Biochemist: What stands out at this site is a tyrosine on the target that several binder residues touch at once, with an arginine right beside it. The target is a phospholipase A2 from a sea star, one of a family of enzymes that cut fatty acids from membrane lipids. The binder is a 90-residue minibinder.
Target sequence: MKIFLLLVAVTLVSGKQIGTSNILQFNSMNACSVGISYSQAISDYLGYGCYCGFGGSGTPVDETDKCCETHDNCYKAATSNGCSMIDRYTIEYDYQTITGSDGKCQITCKAQADYDANDQDAQCKAFMCNCDREGAECFAKKRPTFNPKYIGWSNLFCWW
Starting binder sequence: DDELDKLQKKLEKEFNEMLDEQPDDEESQEVKKAFRKLLKQVLKIFKDLFEEEESEAEKKNLQKLLKLQVQQIKGQAKQVLKEVEEEKKQ

Co-folded model of the target and the binder:
Amino acid sequence: MKIFLLLVAVTLVSGKQIGTSNILQFNSMNACSVGISYSQAISDYLGYGCYCGFGGSGTPVDETDKCCETHDNCYKAATSNGCSMIDRYTIEYDYQTITGSDGKCQITCKAQADYDANDQDAQCKAFMCNCDREGAECFAKKRPTFNPKYIGWSNLFCWW
Amino acid sequence: DDELDKLQKKLEKEFNEMLDEQPDDEESQEVKKAFRKLLKQVLKIFKDLFEEEESEAEKKNLQKLLKLQVQQIKGQAKQVLKEVEEEKKQ
């Protein structure tokens, strides 16, 4: 099927899906979902507000930051969903991106049942992929709230 | 190119020094191995992005973003190593 080969070719051109840990896959999902470059997705969301990037505390600064709080909470549930502590930042799950007829890039996670029956990490892979997909979709939905002043926001304003 | 290579070598050295300062038990070594692999993936991705870019201004931006990405994974490695150590005390 030509469509399936095109999807593989698109992901290979991006160079960000195969052989990379989930936190790098998340960056690719953000780029897809928001419709920005990979480097712009890092620039916008790494260290945004109180929850995007490292750690998290206090009240999210806006709805974009709430996406990160929710995403952080999803990661906290990983060890109850078949992941080790290491897996949260290093698991390599399967997903694909498809540009729909509306021109929007869509993310599809491989379901747990579609992994090899002997894959001991299948539950973790599916769980972490969905955490990241939901975060990326949240960023796209809440993009109108995005404010560059919160890029690199000081953690000092998040503990009080 | 030469600036990126120097930056990557510096960041890799500092990252590995940070890991070497952490506990040396078997469980901590598995975390260190996983995060060294992650660092290599980051360095590869940014080298590819840098080689595709023609603008000197965007090349400088990529160096800034590399520093941010490495700082993120450094923080995540410290967090996991701390959690592994706390779990042992339980």
């Amino acid at each position: 099927m030509k469509i399936f080969l095109l999807l593989v070719a698109v992901t290979l051109v991006s160079g960000k899906q195969i052989g990379t840990s989930n936190i790098l896959q998340f960056n690719s999902m953000n780029a897809c979902s928001v419709g920005i470059s990979y480097s712009q997705a890092i620039s916008d969301y790494l260290g945004y507000g109180c929850y995007c990037g490292f750690g998290g505390s206090g009240t999210p600064v806006d709805e974009t930051d709430k996406c990160c709080e929710t995403h952080d909470n999803c990661y906290k549930a990983a060890t109850s969903n078949g992941c080790s502590m290491i897996d949260r930042y290093t698991i390599e799950y399967d997903y694909q991106t498809i540009t729909g007829s509306d021109g929007k890039c869509q993310i599809t996670c491989k379901a747990q049942a579609d992994y090899d029956a002997n894959d001991q990490d299948a539950q973790c892979k599916a769980f972490m992929c969905n955490c990241d997909r939901e975060g990326a979709e949240c960023f796209a939905k809440k993009r109108p709230t995005f404010n560059p002043k919160y890029i690199g926001w000081s953690n000092l304003f998040c503990w009080w | 190119d030469d600036e990126l290579d120097k930056l990557q070598k510096k960041l890799e050295k500092e990252f590995n020094e940070m890991l070497d300062e952490q506990p040396d038990d078997e469980e901590s070594q598995e975390v260190k191995k996983a995060f060294r692999k992650l660092l290599k993936q980051v360095l590869k991705i940014f080298k590819d992005l840098f080689e595709e870019e023609e603008s000197e201004a965007e090349k400088k931006n990529l160096q800034k973003l590399l520093k941010l990405q490495v700082q993120q994974i450094k923080g995540q490695a410290k967090q996991v190593l701390k959690e592994v150590e706390e779990e042992k005390k339980q």

Structural biologist: That tyrosine is Y89, and the arginine is R88. In the starting model, helices 2 and 3 of the binder cover them, along with a greasy patch around the target's L24, Y38, I42 and L46 and a polar loop at G19 to S21. Everything here is computed, not measured: a prediction model supplies the structures, and its score for each interface supplies the binding changes.

Biochemist: The starting design is the current lead, then. Quick sanity check on E30K in binder helix 2: gain, loss or wash?

Structural biologist: A wash, by prediction. E30 only grazes the target's I86, and K30 does the same. Reversing the charge probably matters little because the side chain has so slight a role. Two contacts elsewhere disappear, Q72 with F54 and E87 with M85, without a visible cost. The current lead stays.

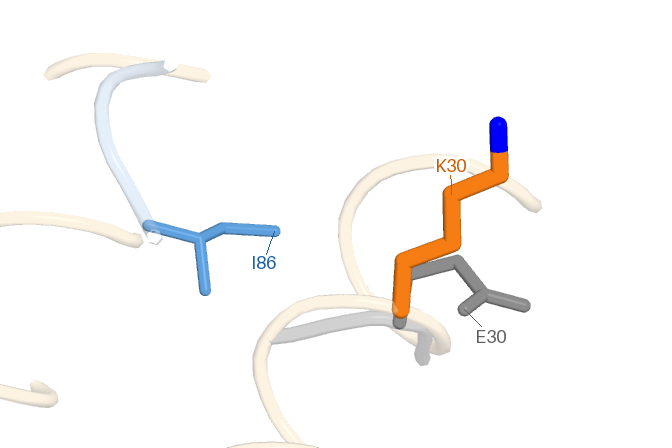
Close-up of E30K, with the old side chain in gray, the new one in orange and the target's I86 in blue. Here and below, any dashes link polar atoms that lie close in one sampled model; only those that persist from model to model count as bonds in the text.

Biochemist: Does D2P, in helix 1, strengthen or weaken the complex with the target?

Structural biologist: It is predicted to do neither. D2 has no steady contact with the target, and P2 has none either. A replacement this far from the interface has little to gain or lose there, so the current lead is unchanged.

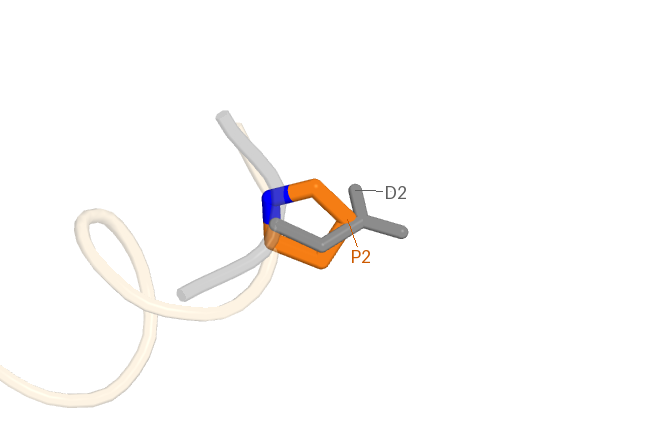
Close-up of D2P, where no target residue is close enough to be drawn.

Biochemist: Is L68M, in helix 3, a favourable change for binding the target?

Structural biologist: Neutral, the model expects. L68 rests against the target's L46, and M68 keeps that contact, presumably because both side chains are nonpolar and similar in size. Nearby, Q69 loses its hydrogen bond to N27 while Q41 picks up a contact with G19. The current lead stands.

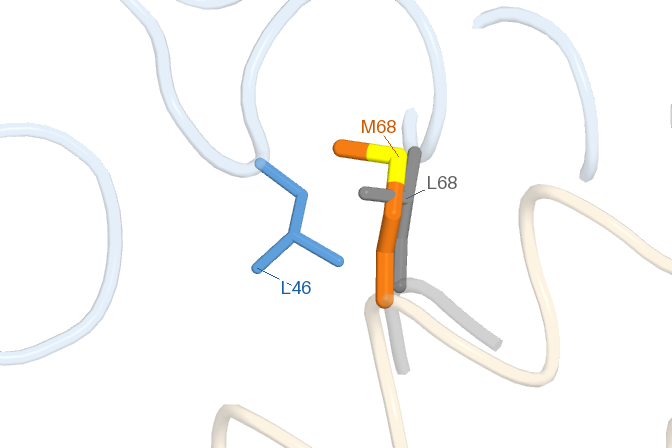
Close-up of L68M beside the target's L46.

Biochemist: Will the target be bound less tightly after Q41Y, in helix 2?

Structural biologist: Yes, much less tightly, according to the prediction. Q41 sits against T20 and hydrogen-bonds to the backbone of G19 and S21, as well as to S21 and E92. For the Y41 mutant the model settles on no reliable arrangement, so its new contacts are unknown. A likely reason is that a bulky aromatic ring cannot stand in for the compact amide. The mutant is dropped.

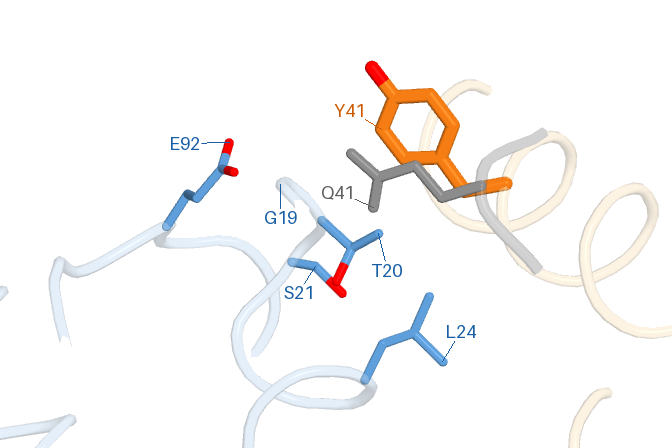
Close-up of Q41Y with the target's G19, T20, S21, L24 and E92.

Biochemist: How's binding affected by Q71V, in helix 3?

Structural biologist: It isn't, really, in the prediction. Neither Q71 nor V71 holds a steady contact with the target, so swapping a polar side chain for a nonpolar one probably goes unnoticed at the interface. No change to the current lead.

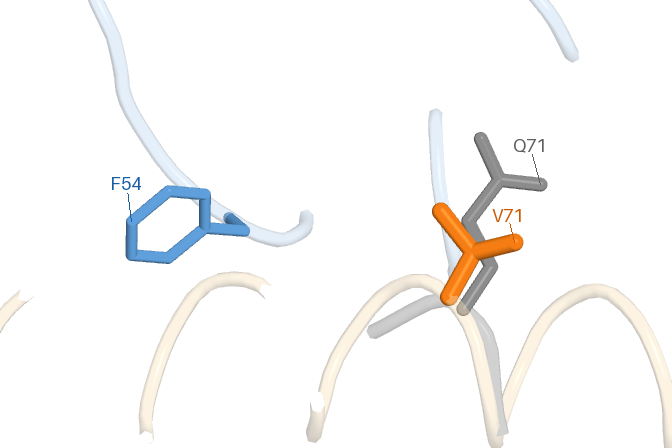
Close-up of Q71V, with the target's F54 drawn.

Biochemist: Quick sanity check on E83R, in helix 3: gain, loss or wash?

Structural biologist: A predicted loss, and a large one. E83 forms a salt bridge with the target's R88 and lies against M85. Arginine puts a positive charge where the negative one was, so repulsion from R88 is the probable cause. The model has no dependable pose for this mutant, so that stays an inference. The current lead keeps E83.

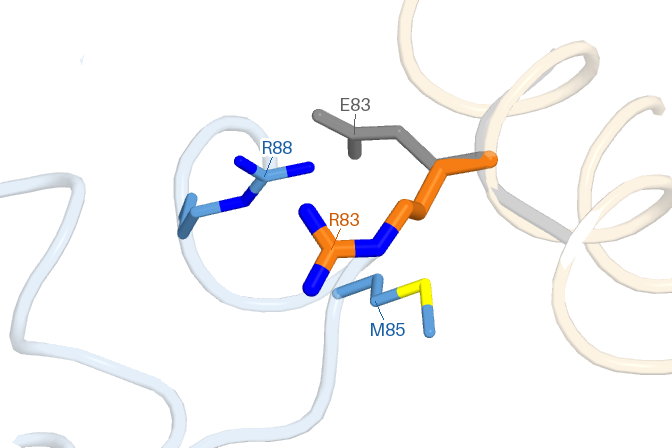
Close-up of E83R, the variant laid onto the earlier design's pose, with the target's M85 and R88.

Biochemist: Does V31A, in helix 2, strengthen or weaken the complex?

Structural biologist: Strengthens it, by a plain margin in the prediction. Yet V31 touches the target's I86, and so does A31, so the contacts don't explain the gain. The smaller side chain may simply be less crowded there. V31A is carried forward and becomes the current lead.

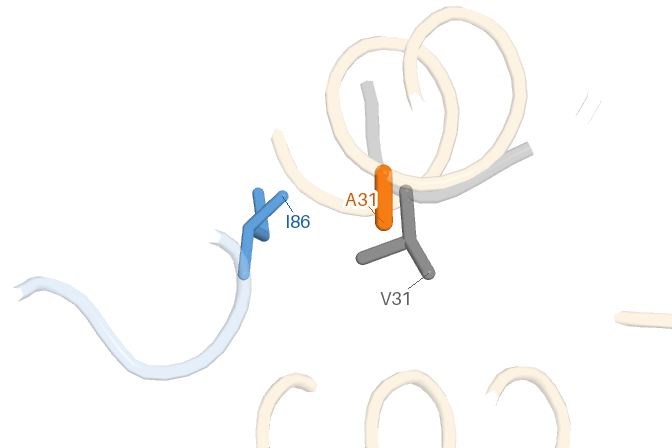
Close-up of V31A beside the target's I86.

Biochemist: With A31 in place, is Q41L a favourable change for binding the target?

Structural biologist: No, strongly unfavourable in the prediction. In the current lead, Q41 touches T20 and hydrogen-bonds to S21, including its backbone. L41 cannot form side-chain hydrogen bonds, and the model places the binder differently, with L41 now against L46 and F54. Losing the polar partner for the loop is the likely problem. The replacement is not kept.

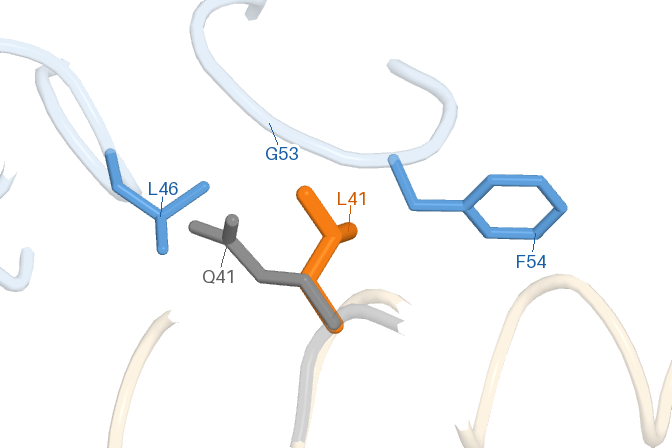
Close-up of Q41L, the old binder laid onto the new pose, with the target's L46, G53 and F54.

Biochemist: Will the target be bound less tightly after F35K, in helix 2?

Structural biologist: Yes, far less tightly, the model predicts. F35 lies against the target's Y89 and T90. Lysine swaps a nonpolar aromatic ring for a flexible charged chain, which probably suits the face of Y89 poorly. No trustworthy pose emerges for the mutant, so where K35 goes is unknown. F35 stays.

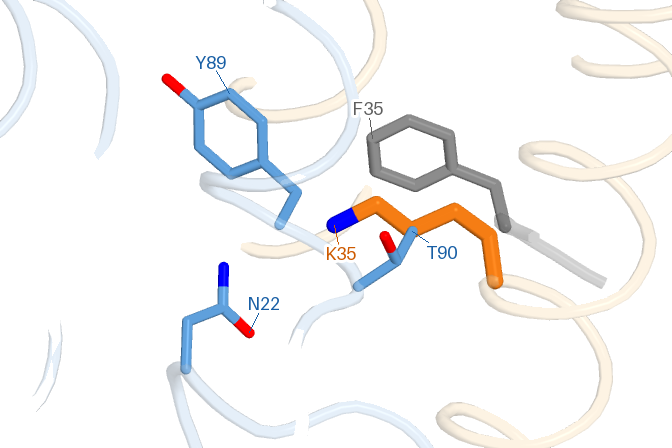
Close-up of F35K with the target's N22, Y89 and T90.

Biochemist: How's binding affected by L38A, also in helix 2?

Structural biologist: Very negatively, by prediction. L38 fills space against the target's I23 and L24, whereas A38 manages only a glancing touch on S21. The hydrogen bond from Q69 to N27 goes too, but L68M lost that same bond at no predicted cost. The missing nonpolar bulk is the better suspect. The current lead retains L38.

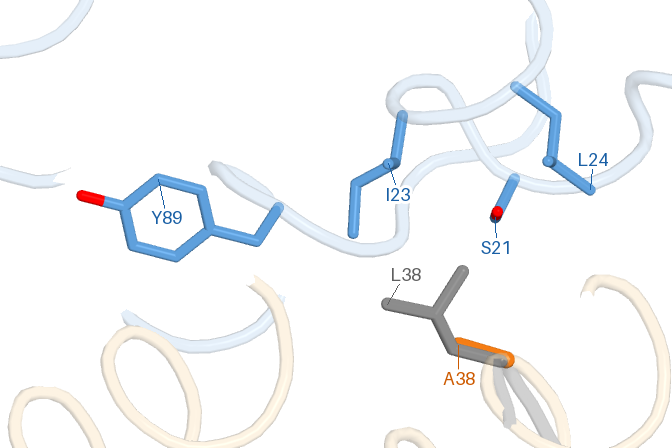
Close-up of L38A with the target's S21, I23, L24 and Y89.

Biochemist: Quick sanity check on V42M, one turn further along helix 2: gain, loss or wash?

Structural biologist: A wash, as modelled. V42 contacts the target's L24, and so does M42. Both are nonpolar, and this spot seems to have room for the longer side chain. The current lead stays as it is.

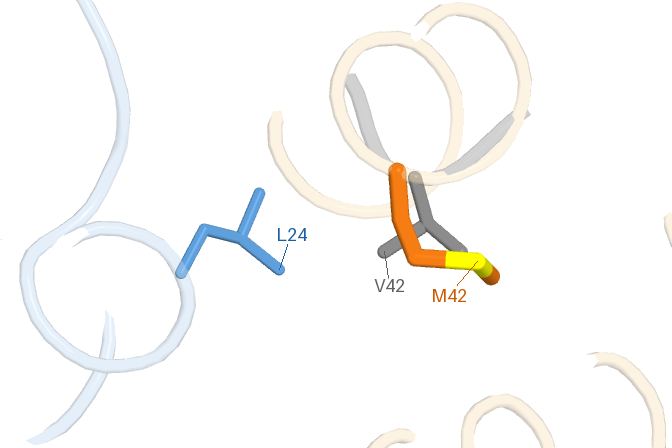
Close-up of V42M beside the target's L24.

Biochemist: Does I73P, within helix 3, strengthen or weaken the complex?

Structural biologist: It weakens it severely, in the prediction. I73 itself gives the target little, just a light touch on I23, so the side chain hardly accounts for the damage. Proline disrupts helices, and this helix carries much of the interface, which is the likelier explanation. The mutant gets no reliable pose, and the current lead keeps I73.

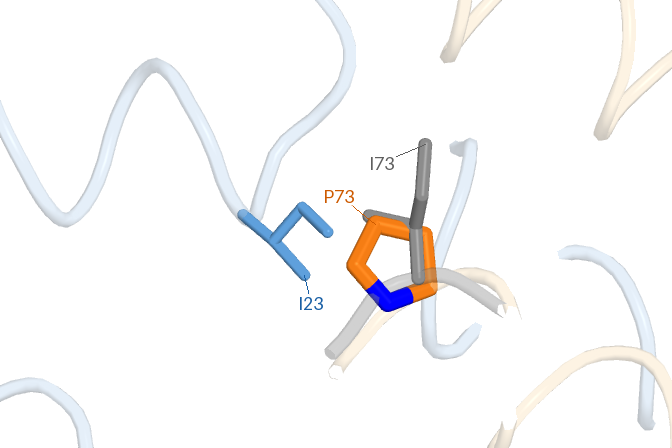
Close-up of I73P, the variant laid onto the earlier design's pose, with the target's I23.

Biochemist: Is L65F, in helix 3, a favourable change for binding the target?

Structural biologist: No, the prediction is heavily unfavourable. L65 sits on the target's I42 and S43, and F65 still reaches both. What vanishes lies elsewhere: the hydrogen bonds from Q69 to N27 and from Q79 to Y89. Perhaps the larger ring pushes the helix slightly out of place, though the contacts don't prove it. L65 remains.

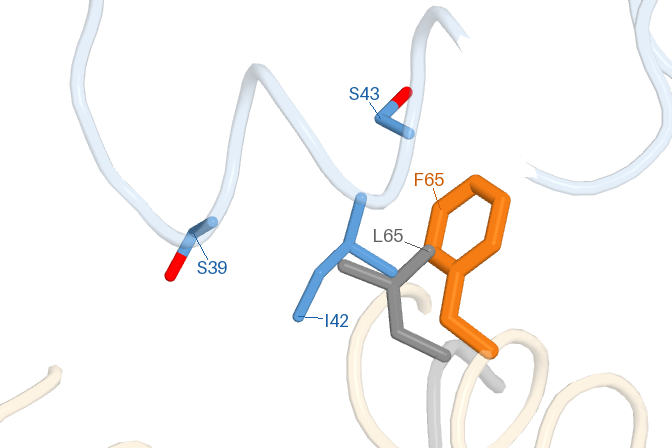
Close-up of L65F with the target's S39, I42 and S43.

Biochemist: Will the target be bound less tightly after Q76Y, in helix 3?

Structural biologist: No, more tightly, by a plain predicted margin. Q76 touches the target's F54 and Y89; Y76 keeps both and adds I23, while L38 gives up its own contact with I23. A larger, aromatic side chain probably suits these mostly nonpolar neighbours better than an amide. Q76Y joins V31A in the current lead.

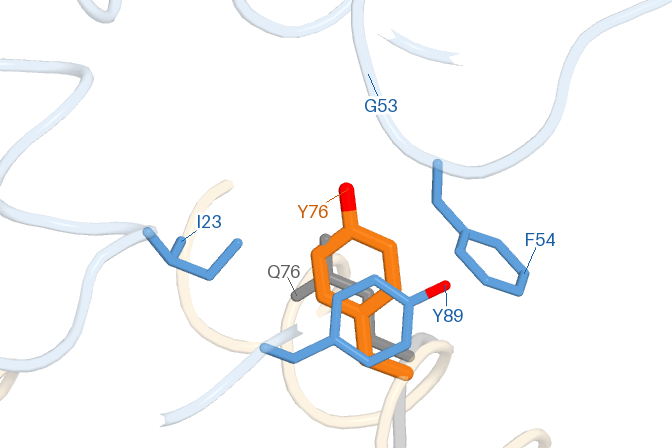
Close-up of Q76Y with the target's I23, G53, F54 and Y89.

Biochemist: With both replacements aboard, how's binding affected by V80W, in helix 3?

Structural biologist: Very negatively, the model says. V80 nestles against the target's M85, I86 and Y89. W80 only skims M85 and Y89, F35 trades T90 for I86, and Q79 loses its hydrogen bond to Y89. Tryptophan is probably too big for the space valine fills. The current lead keeps V80.

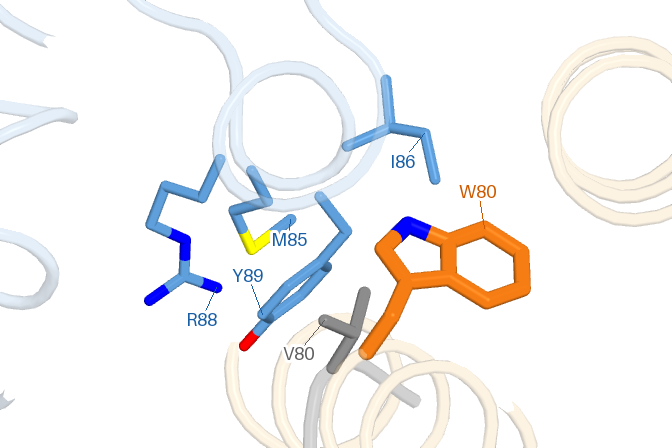
Close-up of V80W with the target's M85, I86, R88 and Y89.

Biochemist: Quick sanity check on E27L, in helix 2: gain, loss or wash?

Structural biologist: A wash, by prediction. E27 has no steady contact with the target, and L27 only brushes I86. A nonpolar side chain can't add much where it meets so little surface. The current lead is unchanged.

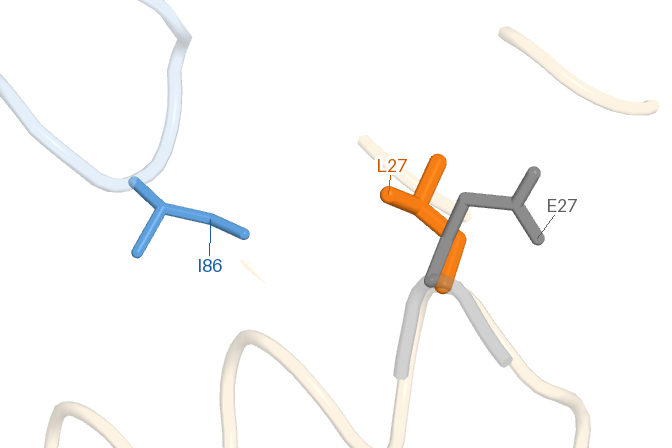
Close-up of E27L with the target's I86.

Biochemist: Does Y76I strengthen or weaken the complex?

Structural biologist: It is predicted to do neither. I76 keeps F54 and Y89 but drops I23, which L38 picks up again. Contacts from F35 and Q79 to Y89 and from V80 to M85 are lost, yet the ranking barely moves. Nonpolar bulk may therefore matter more here than an aromatic ring. Y76 stays in the current lead.

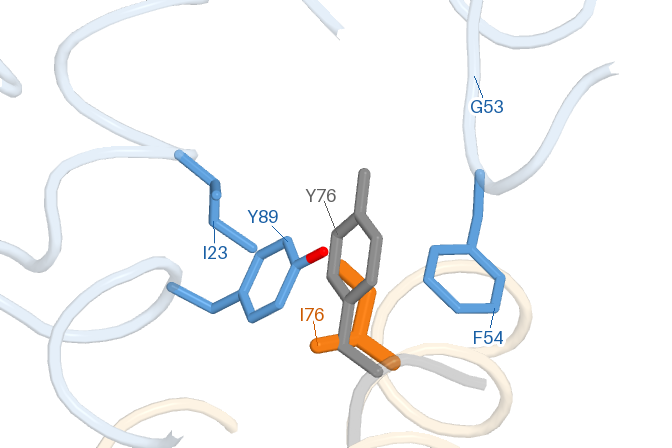
Close-up of Y76I with the target's I23, G53, F54 and Y89.

Biochemist: Is Q72K, in helix 3, a favourable change for binding the target?

Structural biologist: No, very unfavourable, as predicted. Q72 lies against the target's L46. Lysine brings a full positive charge to a nonpolar neighbour, a plausible reason for the loss, but the mutant has no dependable pose to confirm it. Q72 stays.

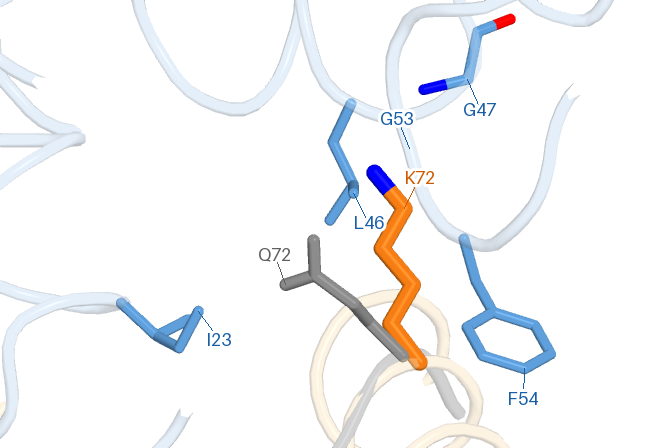
Close-up of Q72K, the variant laid onto the earlier design's pose, with the target's I23, L46, G47, G53 and F54.

Biochemist: Where does that leave the best design?

Structural biologist: It is the starting binder plus V31A and Q76Y, predicted to bind far better than the start, with a confidently modelled interface.
Final binder sequence: DDELDKLQKKLEKEFNEMLDEQPDDEESQEAKKAFRKLLKQVLKIFKDLFEEEESEAEKKNLQKLLKLQVQQIKGYAKQVLKEVEEEKKQ

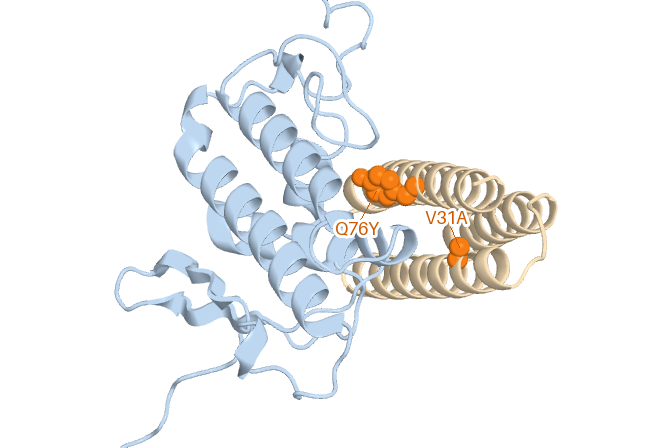
The whole final complex, with the target in pale blue, the binder in pale orange and the side chains that differ from the start as orange spheres.

Biochemist: So what does this target want from a binder?

Structural biologist: The predictions favor a greasy core with polar contacts at chosen points. L38 should stay a sizeable nonpolar residue against the target's I23 and L24, since alanine fares badly. L65 suits I42 and S43, where phenylalanine does not. Positions 42 and 68 accept methionine as readily as valine and leucine, respectively.

Around Y89, the predictions favor aromatic F35 over lysine and compact V80 over tryptophan. At 76, tyrosine beats glutamine and isoleucine matches tyrosine, so nonpolar bulk looks useful and the ring optional. At 31, small alanine is preferred beside I86, for reasons the contacts leave open.

The polar spots are more exacting. Q41 serves the G19 to S21 loop, and neither tyrosine nor leucine replaces it. E83 should remain acidic to pair with R88; K37 pairs with E92 in the same way, though no replacement tests it. At 72, avoid lysine next to L46, and keep proline out of the middle of helix 3.

Positions 2, 27, 30 and 71 hardly respond to the replacements tried, so they offer little leverage on predicted binding. Whether any of these designs truly binds is still unknown.